# Shaping a minibinder against a Panacea domain protein

The target is an antitoxin SocA-like Panacea domain-containing protein from Bacteroidota.

Target sequence: MPYSAAVIAYAFVKRGIKEGKPVTQMKLQKMVYFAHGYHLAMYGAPLIEEEFEAWKYGPVIPSIYRRYQLYGSEEINDLELIFDVSDLETALLNLSYEAHDAIDYTWEATKNLSAVQLSAWTHKAGSPWAEAFKPDVKSIPIKNDRIGQYFTGFLSN

Starting minibinder: NNSSANDLFKKIQKEFEDDEDFLIFILLFLDIIDEFDVDVENLDEEDLEELVDKVEEYMKEEFGFSEEDAKEFAENFKEFVEKLKKQ

A model of the two together, with the target as the first chain:
Amino acid sequence: MPYSAAVIAYAFVKRGIKEGKPVTQMKLQKMVYFAHGYHLAMYGAPLIEEEFEAWKYGPVIPSIYRRYQLYGSEEINDLELIFDVSDLETALLNLSYEAHDAIDYTWEATKNLSAVQLSAWTHKAGSPWAEAFKPDVKSIPIKNDRIGQYFTGFLSN
Amino acid sequence: NNSSANDLFKKIQKEFEDDEDFLIFILLFLDIIDEFDVDVENLDEEDLEELVDKVEEYMKEEFGFSEEDAKEFAENFKEFVEKLKKQ
């Protein structure tokens, strides 16, 4: 069963605080995207229940932005502005082994990369975003099958 | 300074609260300023023009923007930096 993107995003926020590497909103979007792609490639199933949308600046889950918008441009150093923390904590206890693997792999692969570097990477020619994106069309979904195919090739190296 | 940049973002957020695509776009400008290690307070006009040229090329080379889109992005970025300097 896929998870709410909010739970997966929250996992990365907590990891950042714990390791002294707090994330920003923009970096969070790309980490969730990477984890979802990893899970699709490795396990053949979506990690999150939402679909990524092809926005001008990369793959986006709008609900992640809305949940973390009160932090603005700042690093997420605490949990004070996060809604429903008790429910998110409970949901974290129910993460599968496969979800943990995707989160752990993604954290190690991306923790030292900037949000700009990750965003640029999502724009590469032949990427799932590049195939879906159309100027002047809002909210185009990026298909999970394409994300999974892309990450399968990426992770084989 | 996170506080100054975040103050500007919150002013823009209040004015454009229903345009989420635009607000995420502004966050990208702030991330670019950080990526290029820009000292906004001490940026003179010549340094600003050089920065804008670098950003334009970065958007073409790394983000795959067309010549037109990269130029438009760089001009909007320049205006944003000028507003941030006024802070």

Every structure and binding outcome here is computed, and none has been measured.

## Along the binder's second helix

The first design is p.Ser3Lys/p.Glu35Asp. In the binder, Ser3 of helix 1 has no lasting target contact, while Glu35 of helix 2 hydrogen-bonds to target Ser114 and rests against target Val116. The pair is predicted to improve binding and becomes the baseline. Lys3 stays clear of the target, and Asp35 keeps both contacts. Elsewhere, binder Asp31 gains a hydrogen bond to target Tyr57. The shorter acid may reseat the helix, though neither swap is tested alone.

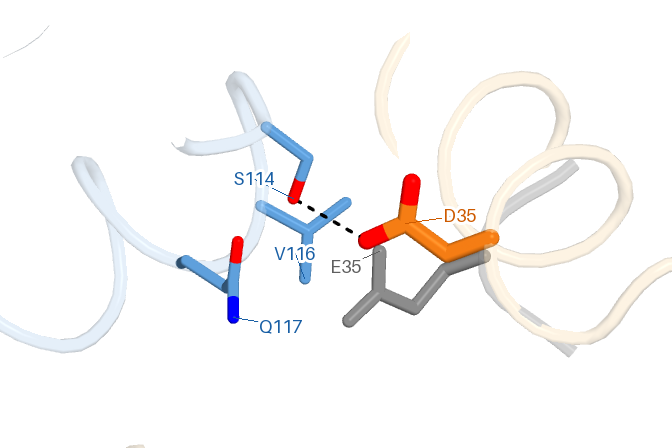
The p.Glu35Asp site with target Ser114, Val116 and Gln117, showing the old side chain in gray, the new in orange and target residues in blue. Dashes in these pictures mark polar contacts in a single prediction; some don't hold up in repeat predictions, and the text doesn't count them.

Next, p.Ile24Phe/p.Phe25Lys/p.Ile32Phe changes helix 2. Ile24 lies among target Met26, Trp55, Tyr57, Val60 and Tyr65, Phe25 meets target Lys56, and Ile32 meets target Val116. This variant's predicted grip is tighter, making it the new baseline. Phe24 trades target Tyr57 for Gln29, Lys25 lies against Tyr57, and Phe32 stays on Val116. A larger ring plausibly fills the hydrophobic patch better at position 24, but the three swaps share the credit.

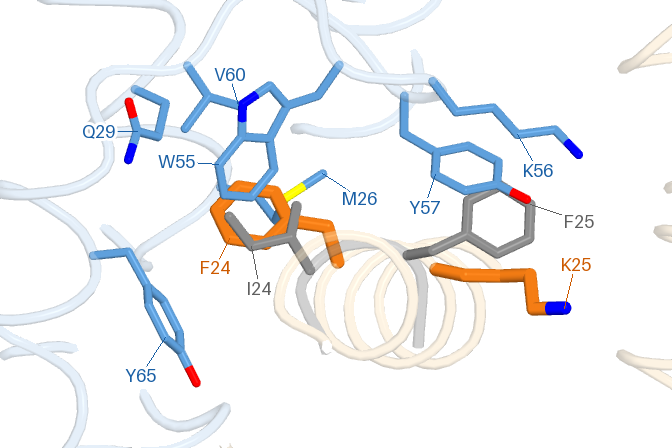
The p.Ile24Phe/p.Phe25Lys swaps near target Met26, Trp55, Lys56, Tyr57 and Tyr65.

In p.Asp21Lys/p.Leu23Val/p.Leu28Ile, the outgoing Asp21 hydrogen-bonds to the backbone of target Lys56, Leu23 grazes target Tyr65, and Leu28 leans on target Tyr57. Here the swaps sharply lower predicted binding, and no reliable bound arrangement emerges. Lysine cannot accept a hydrogen bond as aspartate can, and beta-branched valine and isoleucine favor helices less than leucine. Either could contribute.

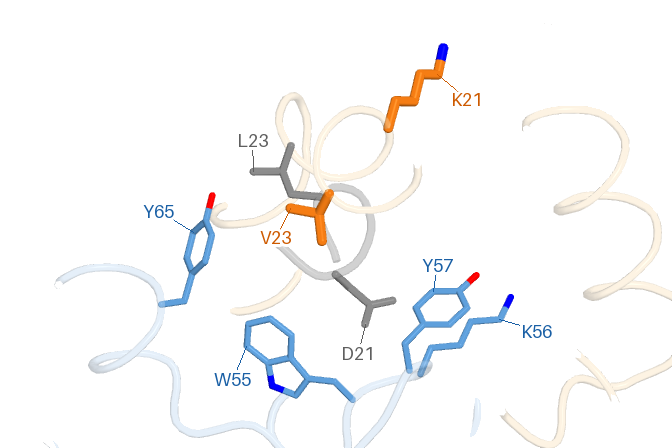
The p.Asp21Lys/p.Leu23Val swaps, overlaid on the baseline pose, near target Trp55, Lys56 and Tyr65.

The design p.Glu20Ser/p.Phe32Tyr alters both ends of helix 2. Glu20 forms a salt bridge with target Arg66 and lies along Trp55 and Tyr65, while Phe32 covers target Val116. Following these swaps, computed binding is greatly reduced, and the binder's placement is uncertain. Serine lacks the charge and reach for the salt bridge, and tyrosine may bring a hydroxyl into nonpolar surroundings.

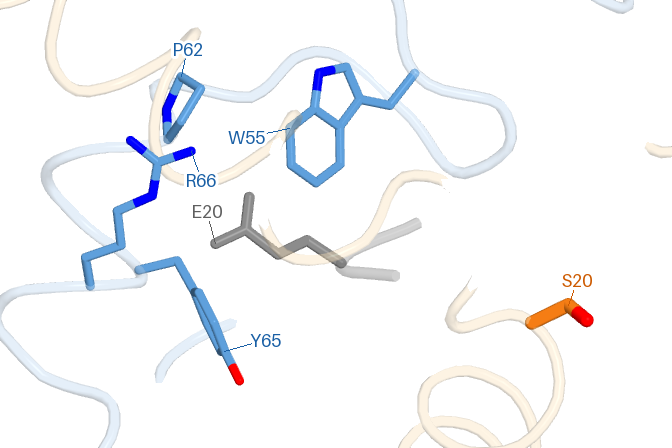
The p.Glu20Ser swap, overlaid on the baseline pose, near target Trp55, Tyr65 and Arg66.

With p.Asp21Phe/p.Leu23Val, the binder gives up the aspartate bonded to target Lys56 and the leucine brushing target Tyr65. The target is predicted to be engaged far worse than by the baseline. The binder shifts, leaving Phe21 without a stable partner and Val23 against target Val116, in another part of the site. Losing the polar anchor may let the helix slip.

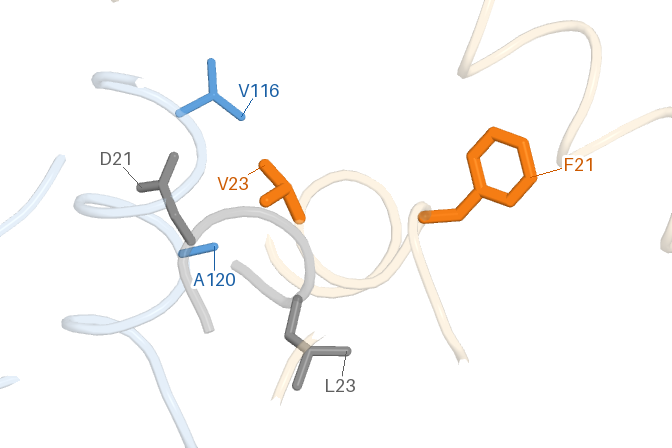
The p.Asp21Phe/p.Leu23Val swaps near target Val116 and Ala120, with the old binder overlaid on the new pose.

## The first helix and the aromatic patch

Now consider p.Gln13Asn/p.Phe24Val/p.Lys25Tyr. Gln13 of helix 1 hydrogen-bonds to target Tyr65 and the Gln69 backbone, Phe24 occupies the patch around target Trp55, and Lys25 flanks target Tyr57. The variant is expected to bind much less strongly than the baseline. Asn13 only skims its partners, Val24 loses target Gln29 and Val60, and Tyr25 lies against target Lys56. The shorter side chains at 13 and 24 probably fall short of their former contacts.

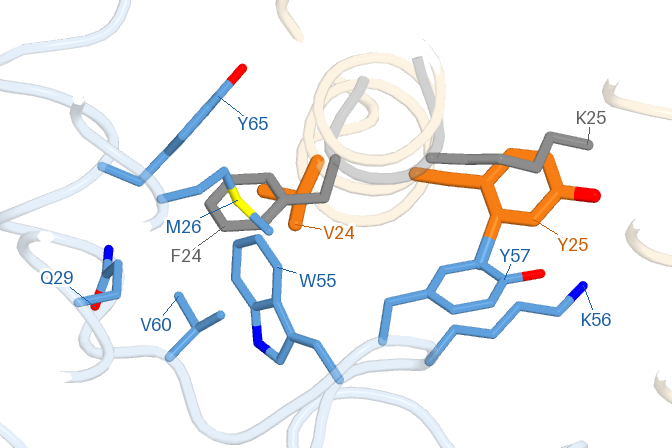
The p.Phe24Val/p.Lys25Tyr swaps near target Met26, Gln29, Trp55, Lys56, Tyr57 and Val60.

The design p.Glu20Leu/p.Phe24Ile/p.Phe73Tyr replaces the glutamate paired with target Arg66, the ring beside target Trp55, and a helix 4 ring touching target Tyr57. The combination greatly weakens predicted binding, giving no trustworthy pose. Isoleucine served at position 24 in the starting binder, so it is unlikely to be the whole cause. The missing charge at 20 or the added hydroxyl at 73 may matter too.

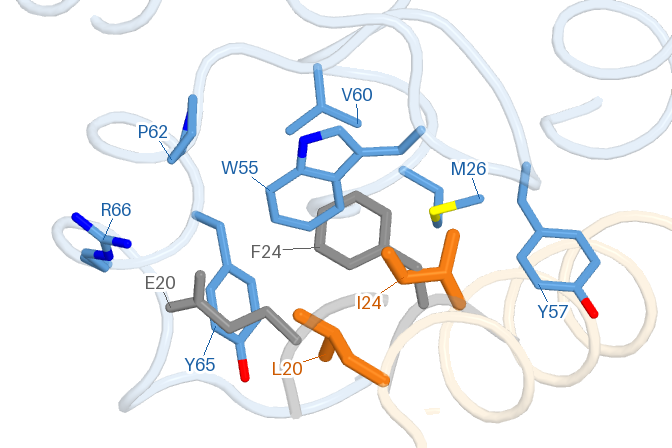
The p.Glu20Leu/p.Phe24Ile swaps, overlaid on the baseline pose, near target Met26, Trp55, Tyr65 and Arg66.

In p.Asn6Lys/p.Phe65Asp, the original Asn6 of helix 1 hydrogen-bonds to the side chain and backbone of target Ser73 and touches Glu74. Phe65, in a binder loop, lightly contacts target Tyr57 and His123. The modelled grip is far looser than before. Lys6 retains only Glu74, with no salt bridge, and Asp65 has no persistent contact. Binder Asp21 also loses its bond to target Lys56. The lost hydrogen bonds likely contribute, and aspartate may disturb packing that the ring supported.

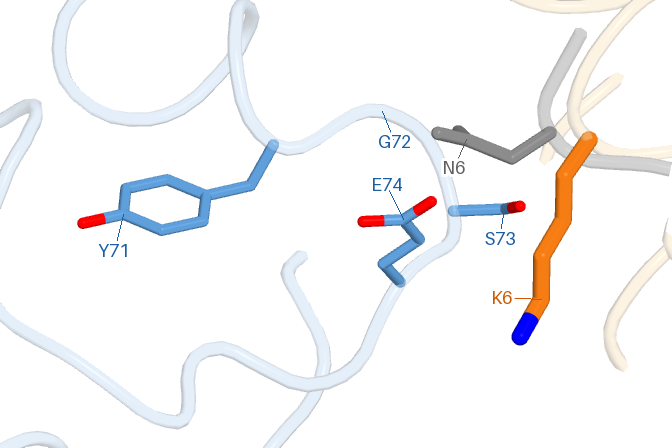
The p.Asn6Lys swap near target Gly72, Ser73 and Glu74.

The single swap p.Asp21Ser changes the residue bonded to the backbone of target Lys56. Here it steeply lowers predicted binding, leaving the binder without a well-defined position. Serine can hydrogen-bond, but it is shorter and uncharged. Since lysine and phenylalanine also appear here only in poorly faring designs, aspartate's reach and charge seem important.

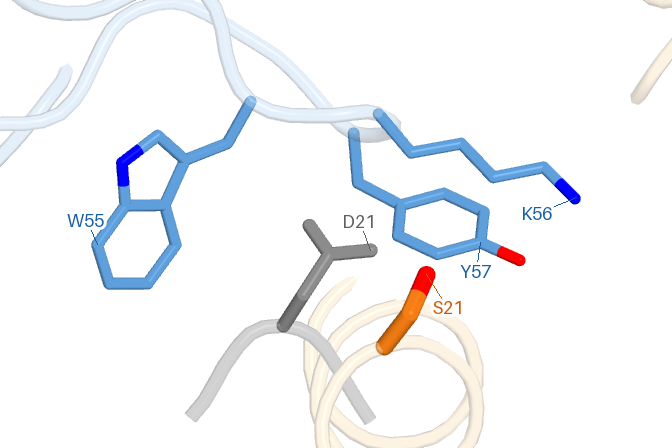
The p.Asp21Ser swap, overlaid on the baseline pose, near target Trp55, Lys56 and Tyr57.

With p.Phe24Tyr, a hydroxyl is added to the ring nestled among target Met26, Gln29, Trp55, Val60 and Tyr65. Following this swap, predicted binding is reduced. Tyr24 hydrogen-bonds to target Lys30 and exchanges Gln29 for Tyr57, but the bonds from binder Gln13 to target Tyr65 and binder Asp21 to target Lys56 disappear. Accommodating the hydroxyl may nudge the binder enough to cost more than it gains.

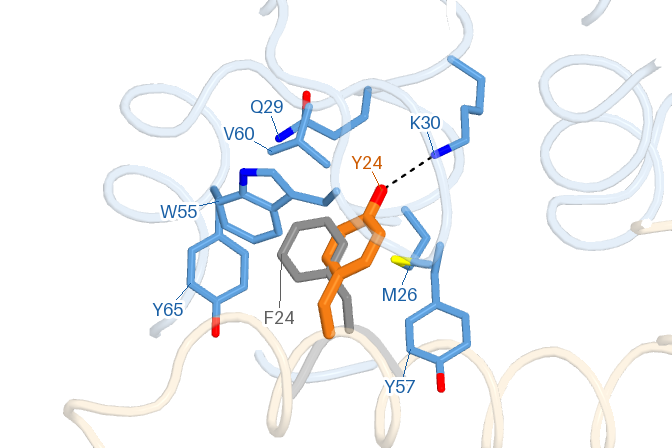
The p.Phe24Tyr swap near target Met26, Lys30, Trp55, Tyr57 and Tyr65.

The design p.Gln13Ser/p.Asp21Ser/p.Phe24Trp shortens the residues bonded to target Tyr65, Gln69 and Lys56, and enlarges the ring beside target Trp55. With these in place, the target is engaged far worse in the prediction, and no dependable complex forms. Because p.Asp21Ser does this alone, the result says little about tryptophan at 24 or serine at 13.

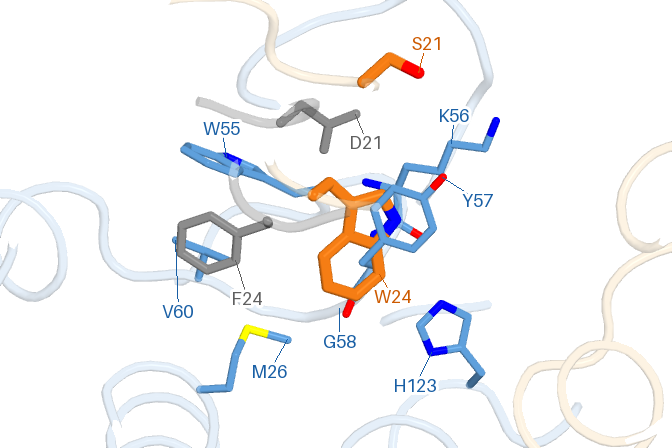
The p.Asp21Ser/p.Phe24Trp swaps, overlaid on the baseline pose, near target Met26, Trp55, Lys56 and Val60.

## Around target Val116 and Ser73

In p.Phe32Glu/p.Phe73Leu, two binder rings are exchanged, one on target Val116 and the other on target Tyr57. The variant is computed to bind far less strongly than the baseline, with its docking unresolved. A carboxylate suits a valine surface poorly, and leucine lacks a flat aromatic face for the tyrosine, though their effects cannot be separated.

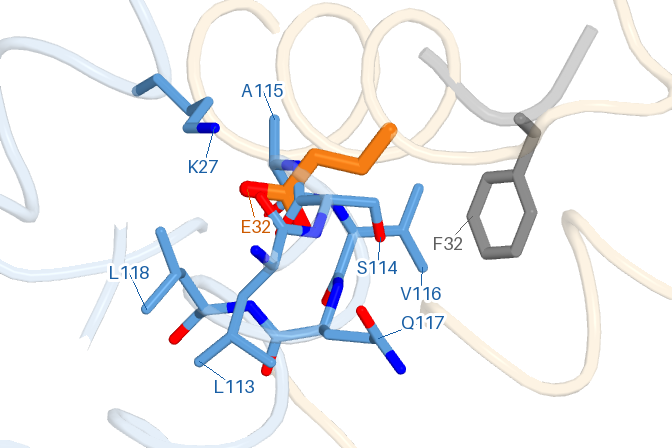
The p.Phe32Glu swap, overlaid on the baseline pose, near target Ser114, Ala115 and Val116.

Next is p.Gln13Ile/p.Glu62Lys. Gln13 bonds to target Tyr65 and Gln69, while Glu62 of helix 3 just reaches target Ala120. The pair severely weakens predicted binding and yields no convincing pose. Isoleucine cannot make glutamine's hydrogen bonds, which may explain the drop, although the charge reversal at 62 could also count.

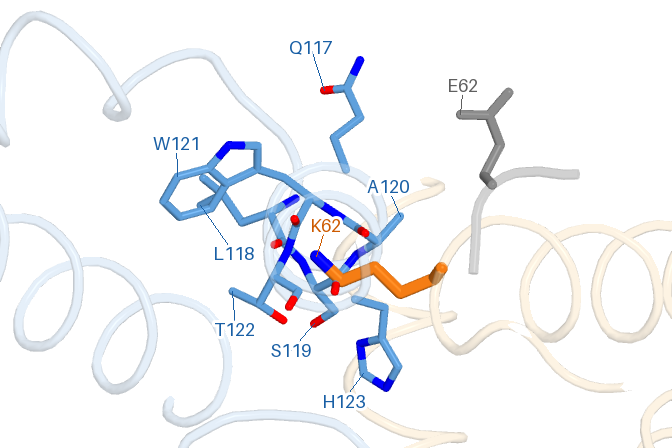
The p.Glu62Lys swap, overlaid on the baseline pose, near target Ser119, Ala120 and His123.

The swap p.Phe63Tyr changes a helix 3 ring lying on target Ser119, Ala120 and His123. The variant's predicted grip is looser than before. Tyr63 keeps those contacts and adds hydrogen bonds to target Ser119 and the Val116 backbone, so the contacts do not explain the loss. Stripping water from the hydroxyl may cost more than the bonds repay.

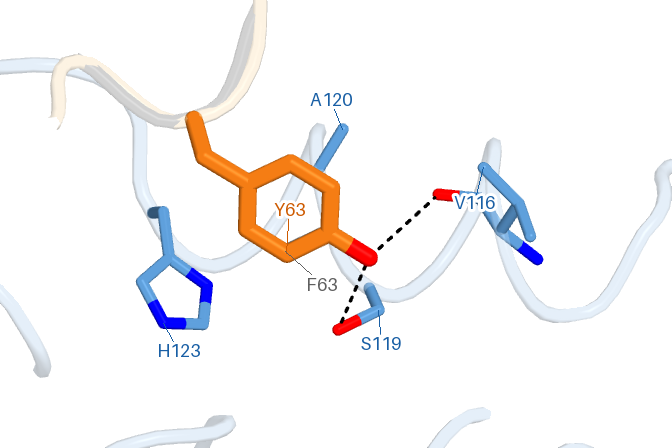
The p.Phe63Tyr swap near target Val116, Ser119, Ala120 and His123.

The design p.Leu30Thr replaces a helix 2 leucine that only brushes target Ser73. Here the swap raises predicted binding, and it is carried forward. Thr30 settles against Ser73. A smaller, partly polar side chain probably fits this polar loop better, even without a modelled hydrogen bond.

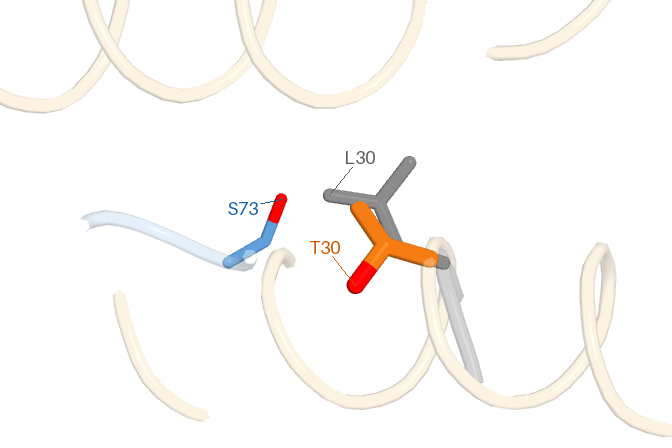
The p.Leu30Thr swap beside target Ser73.

## The whole interface

The best design overall carries p.Ser3Lys/p.Ile24Phe/p.Phe25Lys/p.Leu30Thr/p.Ile32Phe/p.Glu35Asp. It is predicted to bind far better than the starting minibinder, through a confidently modelled interface.

Final sequence: NNKSANDLFKKIQKEFEDDEDFLFKILLFTDFIDDFDVDVENLDEEDLEELVDKVEEYMKEEFGFSEEDAKEFAENFKEFVEKLKKQ

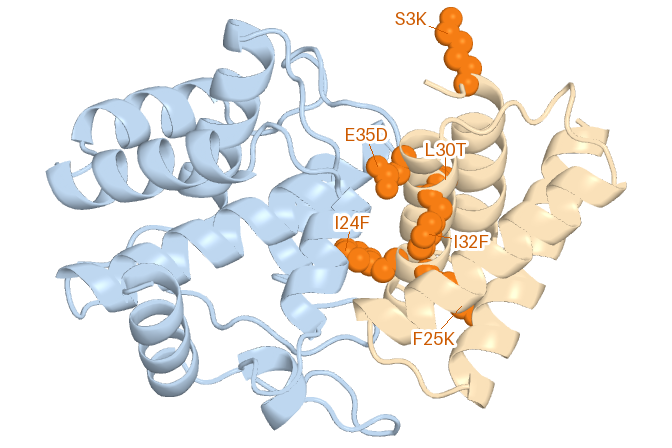
The final complex, with the target in pale blue, the binder in pale orange and side chains that differ from the start as orange spheres.

The predictions favor a binder whose second helix lays nonpolar side chains on two target surfaces. Phe24 fills the patch formed by target Met26, Trp55, Val60 and Tyr65, while Phe32 covers target Val116. Binder Lys25, Leu28 and Phe73 flank target Tyr57, and Phe63 rests on target Ser119, Ala120 and His123.

Around these, they favor polar side chains with suitable reach: Asn6 for target Ser73, Gln13 for target Tyr65 and Gln69, Glu20 for target Arg66, Asp21 for the target Lys56 backbone, Asp35 for target Ser114, and a compact Thr30 beside target Ser73. Single swaps support the choices at 21, 24, 30 and 63, while evidence for the rest comes from combined swaps and contacts.

The predictions argue against replacing Asp21, against removing the polar groups at 13 and 20, and against putting an acid at 32. They also disfavor tyrosine at 24 and 63, where new hydrogen bonds come with weaker predicted binding.